Designing a Minibinder for a Cofactor Biosynthesis Domain

The binder covers a strand of the target and the helices on either side, a surface of hydrophobic side chains bordered by charged ones. The target is a dinitrogenase iron-molybdenum cofactor biosynthesis domain-containing protein from unclassified Bacteroidota, and the binder has 76 residues. All structures and binding outcomes here are computed, and none has been measured.

Target sequence: MSIIGITTTLNNIEKGYVDLSFGRCEYFLILNTEKTSFEFYENIYKKNKDNAGIDSIEFLKQKGVDMIITGNIGSKVMECIDRYKIRLIIAKENNLKLDNIIKKLKLN

Starting binder: EEVREITLEEMSELSNFTEEELQFIIELFAGKPDVDEDNVEVFLLGKTKNSLFFELKIEKGPGEYVYGYISSPVKQ

Co-folded model of the target and the binder:
């Protein structure tokens, strides 16, 4: 059982997709699979000149995320993921729909 | 150093993913349910001090492939 962080294009399960930009995604979706709950957060770091990725990974860590579904990740963020022992799923295509993820995880 | 093909069972034994979680991930990348394990090739790409890196090559239709990339903490 996990707390899963997903970078998303919209704050809407039916219309949103996984956003392939980790640190500059539009939203974070936090899924708690034990509580069968989810919550969206606006990515307040996306416009930072520097360290958007680092600030994003620290935010997710503070939320207790132990598995991330996203796209491109820079080496500095990868180092943090490595150190934090977070499981990482990297999508290369921008067609991963959020409602399909929710259905497969039985979060209905 | 050399990329090594492994089985899906082997990936589950090496990583912090269960076979059920891997099936979910395979279906997520393929965009469809019930992907046959025979249509999934697994490659161990490398290892750091803390993590293992994998590539999944998934045949989602005749001659149609999608690739997924996964990082897992090493088991201690």
């Amino acid at each position: 059982m996990s707390i899963i962080g997903i970078t998303t294009t919209l704050n809407n399960i039916e219309k949103g997709y996984v956003d392939l930009s980790f640190g500059r995604c539009e939203y974070f979706l936090i899924l708690n699979t034990e509580k069968t709950s989810f919550e969206f957060y606006e990515n307040i770091y996306k416009k930072n000149k520097d360290n958007a990725g680092i600030d994003s990974i620290e935010f997710l860590k503070q939320k207790g995320v132990d598995m991330i579904i996203t796209g491109n990740i820079g080496s500095k963020v990868m180092e943090c993921i490595d150190r934090y022992k977070i499981r990482l799923i990297i999508a290369k295509e921008n067609n991963l729909k959020l409602d399909n993820i929710i259905k497969k995880l039985k979060l209905n | 150093e050399e990329v090594r093909e492994i089985t899906l069972e082997e990936m589950s034994e090496l990583s912090n993913f269960t076979e059920e979680e891997l099936q979910f991930i395979i279906e997520l990348f393929a965009g469809k349910p019930d992907v046959d394990e025979d249509n999934v090739e697994v490659f161990l790409l490398g290892k750091t001090k803390n993590s293992l890196f994998f590539e999944l090559k998934i045949e989602k239709g005749p001659g149609e492939y999608v690739y997924g990339y996964i990082s897992s903490p090493v088991k201690q």

Initially, the binder's third strand pairs with the target backbone at Leu88 and Ile90. Its second helix lies against target Ile89, Leu96, Ile101 and Leu105, with salt bridges to target Arg87 and Lys104. Each mutant carries swaps in the binder and is compared with the parent sequence, meaning the best design so far.

1. Once Glu27Asp/Val66Leu/Pro73Gly is made, the binder is predicted to grip far more loosely than the parent sequence. Asp27 keeps the salt bridge to target Lys104, and Leu66 replaces a residue that hardly meets the target. Pro73 rests on target Lys85, Ile86 and Arg87 at the end of the pairing strand. Glycine gives up those contacts and adds flexibility, a plausible source of the loss.

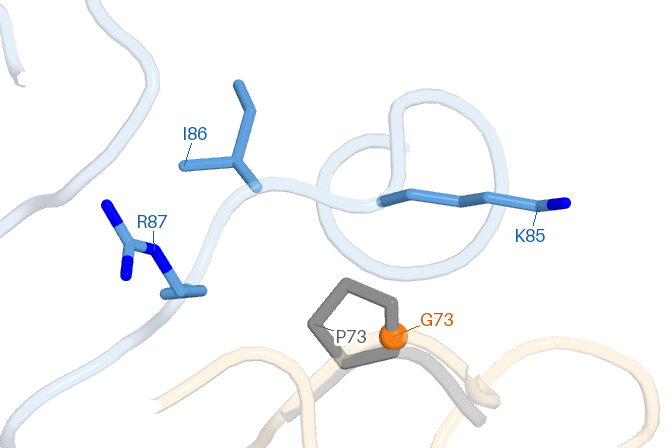
Pro73Gly beside target Lys85, Ile86 and Arg87, with the old side chain gray, the new one orange and target residues blue. Each close-up shows one of several predicted models, with close polar atoms joined by dashes; a bond that most other predictions lack is treated as absent in the text.

2. Given Glu21Lys/Leu28Tyr, the model expects greatly diminished binding. Lys21 forfeits the helix's salt bridge to target Arg87, bringing a like charge to the area, and lies against target Asn108. Tyr28 keeps leucine's contacts with target Leu96 and Ile101 and reaches Asn100, but may be too bulky here.

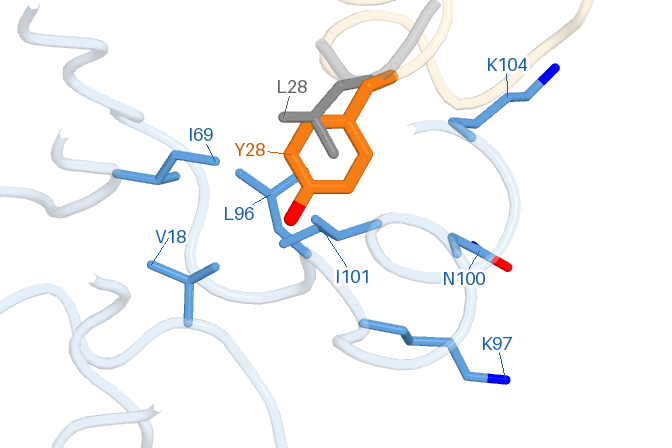
Leu28Tyr with target Leu96, Asn100 and Ile101.

3. The Glu20Lys/Gly31Asn/Thr48Gly mutant gains predicted affinity and becomes the parent sequence. Position 20 stays clear of the target, Asn31 grazes target Asn95 and Asn100, and position 48 still only brushes target Asp82. Nearby, binder Asn50 and Ser51 gain backbone hydrogen bonds to Asp82. Glycine may let this loop settle, though no swap can be credited alone.

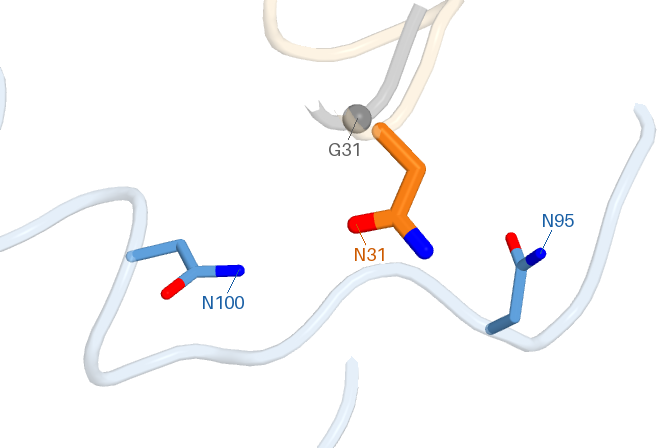
Gly31Asn near target Asn95 and Asn100.

4. With Phe17Tyr/Ser71Ala, the modelled grip loosens. In its loop, Tyr17 retains phenylalanine's contacts with target Met67, Arg87 and Ile89 and adds a hydrogen bond to the Leu88 backbone. Ala71 preserves the strand pairing with target Leu88. These contacts do not explain the decline.

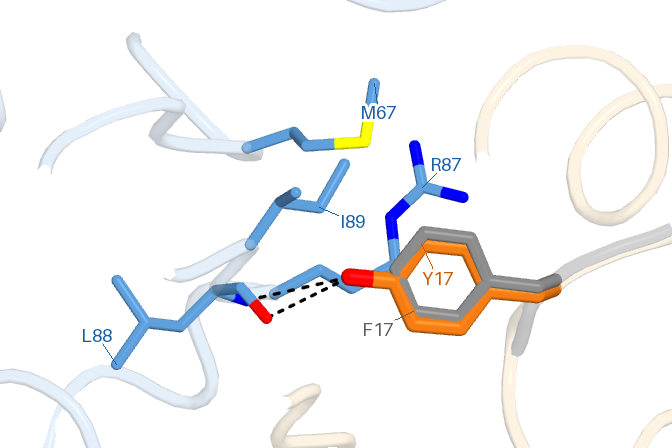
Phe17Tyr among target Met67, Arg87, Leu88 and Ile89.

5. Given Phe17Glu/Ile25Leu/Leu28Met, expected binding falls sharply, and the binder cannot be placed reliably on the target. The original residues cover a hydrophobic patch that includes target Met67, Ile69, Ile89, Leu96 and Ile101. Putting a charge in place of Phe17 is a likely cost, although the reshaped helix side chains may contribute.

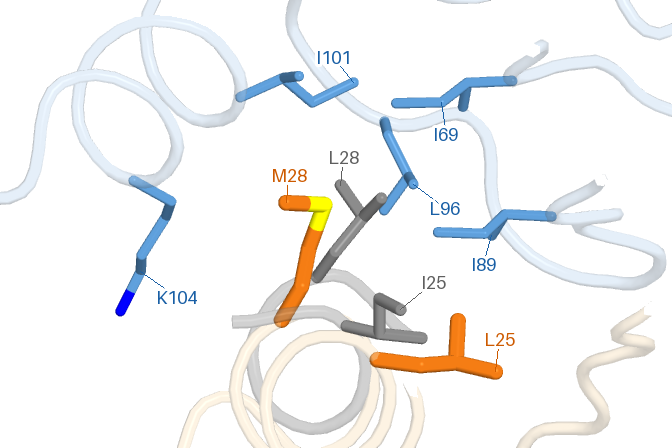
Leu28Met and Ile25Leu with target Ile69, Ile89, Leu96 and Ile101.

6. The Phe24Tyr/Ile25Val/Glu27Met mutant keeps about the same predicted affinity, and the parent sequence stands. Tyr24 still lies against target Lys104 and Leu105 and hydrogen-bonds to the Ile101 backbone, while Val25 still reaches target Ile89. Met27 touches Lys104 without a salt bridge, suggesting that this charge pair is dispensable.

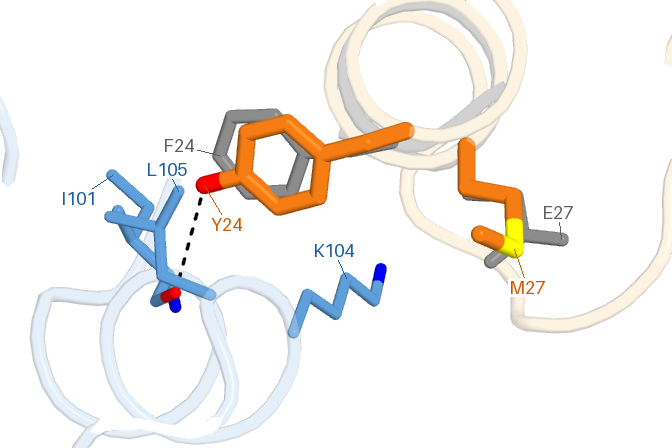
Phe24Tyr and Glu27Met beside target Ile101, Lys104 and Leu105.

7. Once Phe24Tyr/Asn50Arg/Tyr69Lys is made, the predicted grip is much looser. Arg50 trades the loop's hydrogen bonds with target Asp82 for a salt bridge. Lys69 maintains strand pairing but loses tyrosine's contact with target Lys92, which may repel it. Of its target partners, position 24 retains only Lys104. Since mutant 6 tolerates Tyr24, the other swaps are likelier causes.

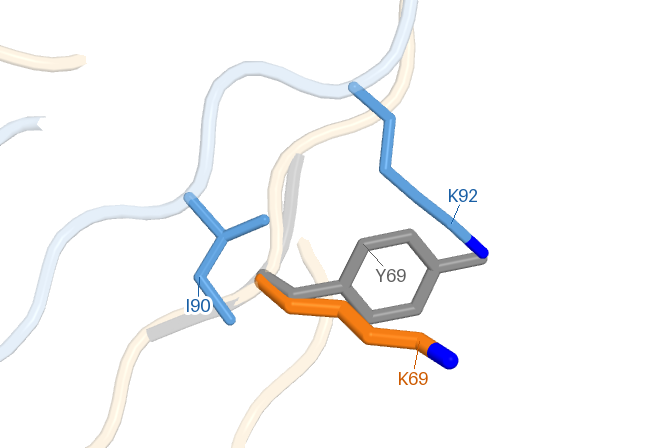
Tyr69Lys with target Ile90 and Lys92.

8. Given Glu27Asp/Ser71Tyr, the model expects essentially unaltered binding, so neither swap is kept. Tyr71 extends from the pairing strand across target Met78, Leu88 and Ile90, hydrophobic partners suited to a ring. However, Asp27 loses the salt bridge to target Lys104, and binder Asn50 loses hydrogen bonds to target Asp82. Gains and losses may cancel.

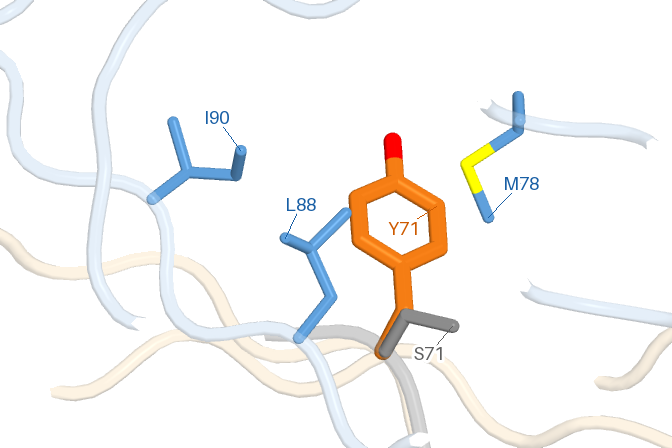
Ser71Tyr against target Met78, Leu88 and Ile90.

9. The Phe53Val/Val66Ala mutant loses predicted affinity. Phe53, on the second strand, contacts target Met78, and Val66, on the third, contacts target Glu93. Neither shorter replacement holds its partner, so lost packing is a reasonable explanation.

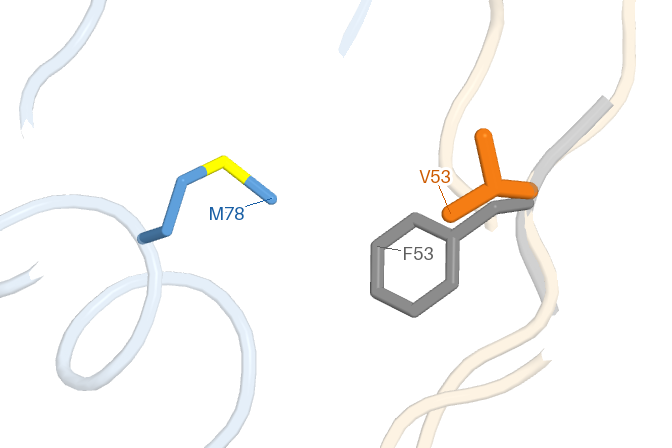
Phe53Val near target Met78.

10. With Glu21Leu/Ile70Ala, the modelled grip is about as tight as before, and the parent sequence stays. Leu21 exchanges the salt bridge to target Arg87 for packing against that residue and Met67, where binder Phe17 loses contact. Arginine's long aliphatic stem can accommodate a hydrophobic neighbor. Position 70, on the pairing strand, touches the target only lightly with either side chain.

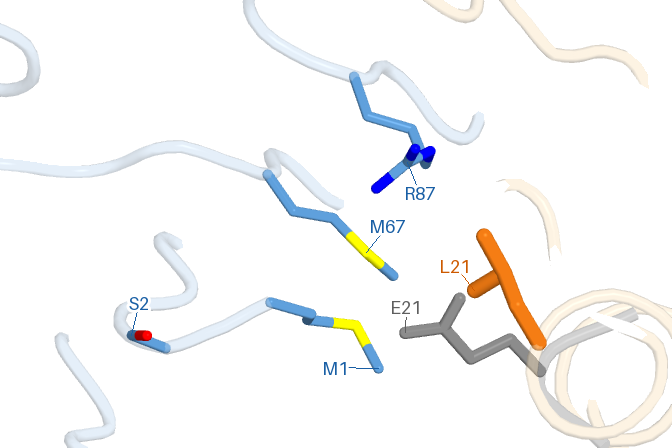
Glu21Leu beside target Met67 and Arg87.

11. Given Glu27Lys/Tyr67Gln, expected binding is diminished. Lys27 still touches target Lys104, but a salt bridge becomes a pairing of like charges. Repulsion would explain why lysine fares worse here than methionine does in mutant 6. Binder position 67 only grazes target Lys92 before and after, though losing its ring could affect the fold.

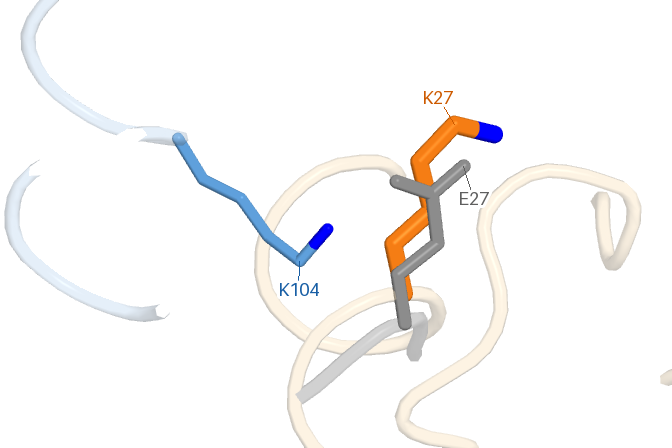
Glu27Lys next to target Lys104.

12. The Phe29Trp/Tyr69Val mutant has lower predicted affinity. At the end of the helix, Phe29 fits against target Ile89, Ile90 and Ala91, whereas the larger tryptophan keeps Ile89 and shifts toward Leu96. Val69 preserves strand pairing but no longer reaches target Lys92. A new salt bridge from binder Glu55 to Lys92 apparently fails to compensate.

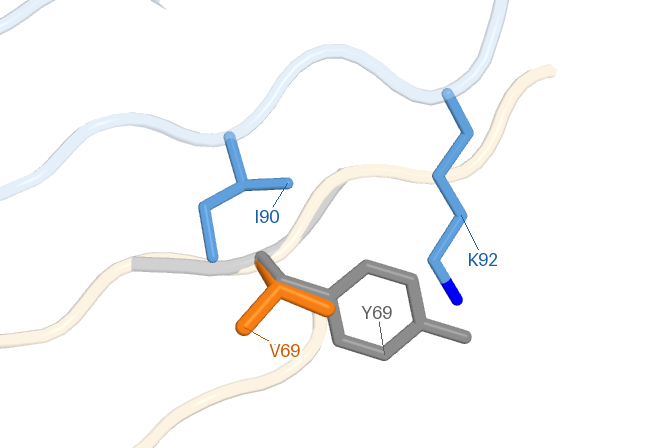
Tyr69Val with target Ile90 and Lys92.

13. Once Glu21Leu/Ser71Tyr is made, the binder is predicted to grip more tightly, and this mutant becomes the parent sequence. Leu21 again lies against target Met67 and Arg87. Tyr71 now spans target Met78, Ile81 and Leu88 and hydrogen-bonds to Asp82, using both ring and hydroxyl. Neither swap brings a net gain in mutants 8 and 10, so they may cooperate, or their companion swaps there may have masked a benefit.

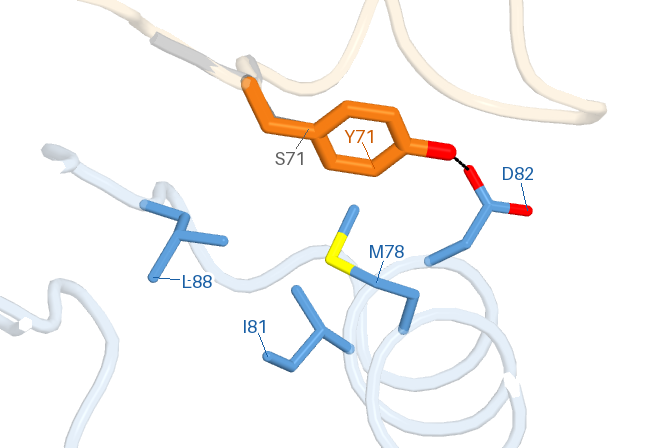
Ser71Tyr among target Met78, Ile81, Asp82 and Leu88.

14. Given Gly48Thr/Phe53Tyr/Tyr71Ala, the model expects little change in binding, and the parent sequence remains. Ala71 keeps the backbone pairing but surrenders the ring's contacts. Tyr53 shifts from target Ile90 to Met78, and both it and Thr48 hydrogen-bond to target Asp82, perhaps replacing bonds lost from binder positions 50, 51 and 71.

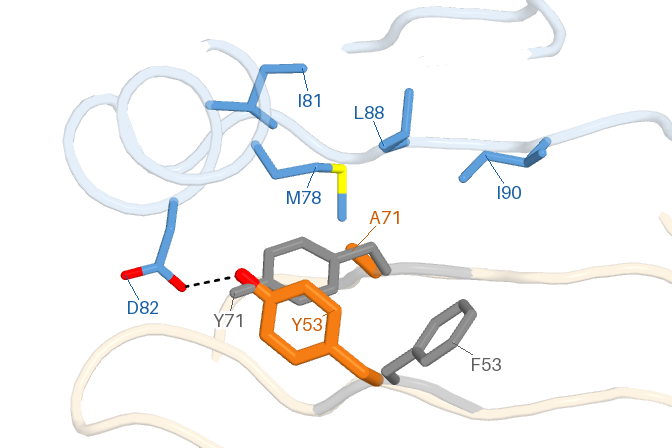
Tyr71Ala and Phe53Tyr with target Met78, Asp82, Leu88 and Ile90.

15. The Phe29Leu/Gln76Asp mutant loses predicted affinity. Leu29 reaches target Ala91 but misses Ile89 and Ile90, while the terminal Asp76 gives up only a glancing contact with target Lys85. Together with mutant 12, this suggests that phenylalanine's size and shape suit position 29.

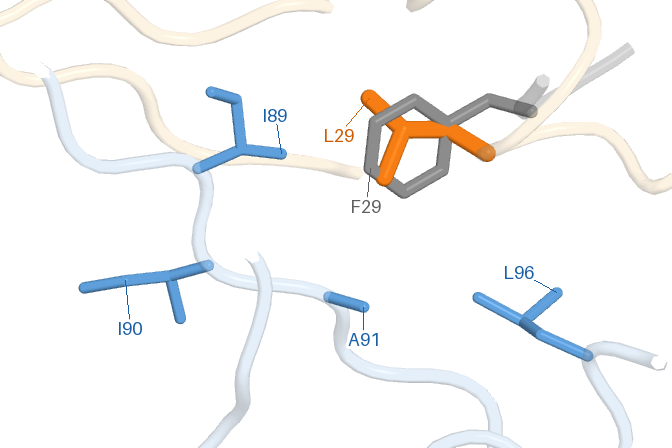
Phe29Leu near target Ile89, Ile90, Ala91 and Leu96.

16. With Phe24Met/Leu28Val/Pro73Glu, the modelled grip is far looser. Met24 and Val28 both lose target Ile69, and Val28 also loses Leu96, thinning the helix's hydrophobic contact. Glu73 touches target Lys85 but leaves Arg87 and forms no salt bridge. As in mutant 1, removing the rigid proline may add to the cost.

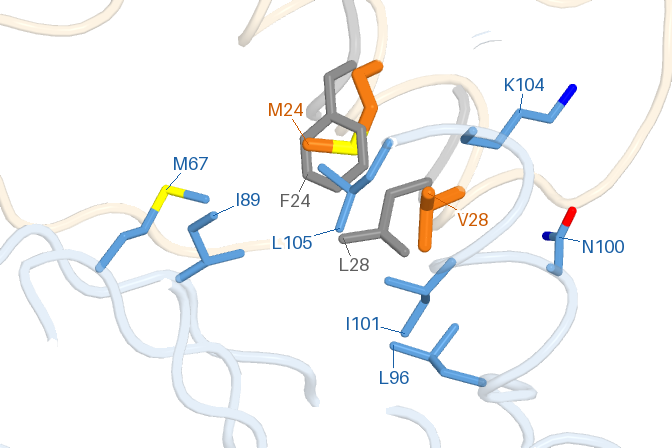
Phe24Met and Leu28Val with target Leu96, Ile101, Lys104 and Leu105.

17. Given Gly48Thr/Tyr71Ala, expected binding is about unaltered, and the parent sequence is retained. Ala71 again keeps only the pairing with target Leu88, while Thr48 hydrogen-bonds to target Asp82. The result of mutant 14 therefore does not require Tyr53. Either threonine compensates, or Tyr71 contributes less than its contacts suggest.

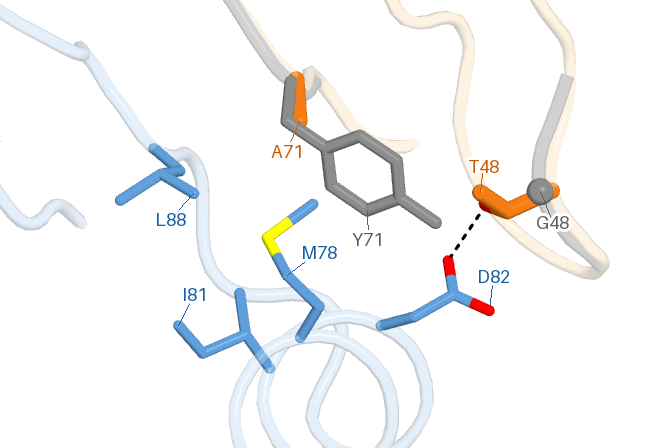
Tyr71Ala and Gly48Thr with target Met78, Ile81, Asp82 and Leu88.

18. The Leu21Glu/Gly61Asp mutant suffers a large loss of predicted affinity. Glu21 restores the salt bridge to target Arg87 but loses leucine's packing there and on Met67, and binder Phe24 leaves target Ile69. Position 61 has no lasting target contact with either residue, yet replacing glycine could strain the fold, so the loss cannot be assigned to Glu21 alone.

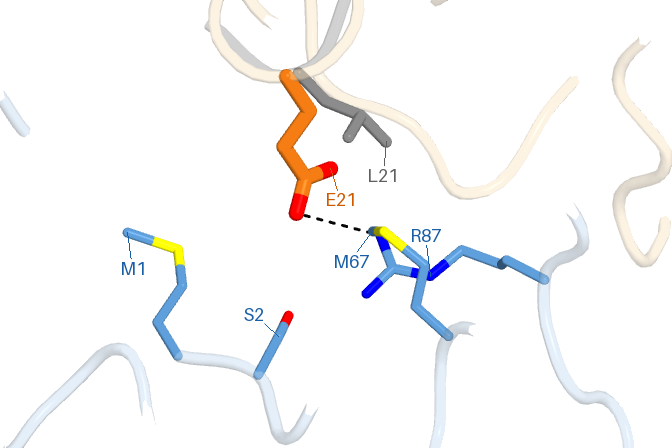
Leu21Glu beside target Met67 and Arg87.

The best design is mutant 13, which carries Glu20Lys/Glu21Leu/Gly31Asn/Thr48Gly/Ser71Tyr. It is predicted to bind far better than the starting binder, with a confidently modelled interface.

Final binder: EEVREITLEEMSELSNFTEKLLQFIIELFANKPDVDEDNVEVFLLGKGKNSLFFELKIEKGPGEYVYGYIYSPVKQ

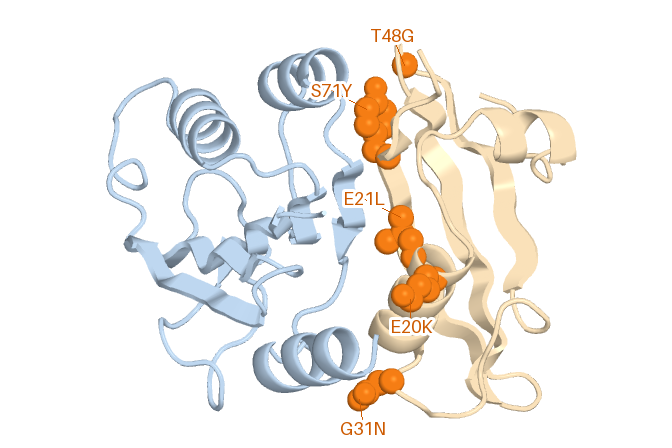
The final complex, with the target pale blue, the binder pale orange and side chains that differ from the start as orange spheres.

The predictions favor a binder that pairs a strand with target Leu88 and Ile90 through positions 71 and 69, with tyrosine at 69 reaching target Lys92 and proline at 73. They favor a hydrophobic helix face, with Leu21 against target Met67 and Arg87, an aromatic residue at 24, isoleucine or valine at 25, Leu28 against target Ile69, Leu96 and Ile101, and Phe29 over target Ile89 to Ala91. Phenylalanine is also preferred at 17, and an aromatic ring at 53. Target Asp82 appears best served by neutral hydrogen-bond donors, from binder Asn50 and Ser51 with either Tyr71 or Thr48.

The predictions disfavor positive charges at binder positions 21, 27, 50 and 69, a negative charge at 17, shorter side chains at 28, 29 and 53, bulkier ones at 28 and 29, and replacement of Pro73 or Gly61. Because these swaps come in combinations, each preference is an inference. Overall, the modelled interface rewards close hydrophobic fit and hydrogen bonding more consistently than salt bridges.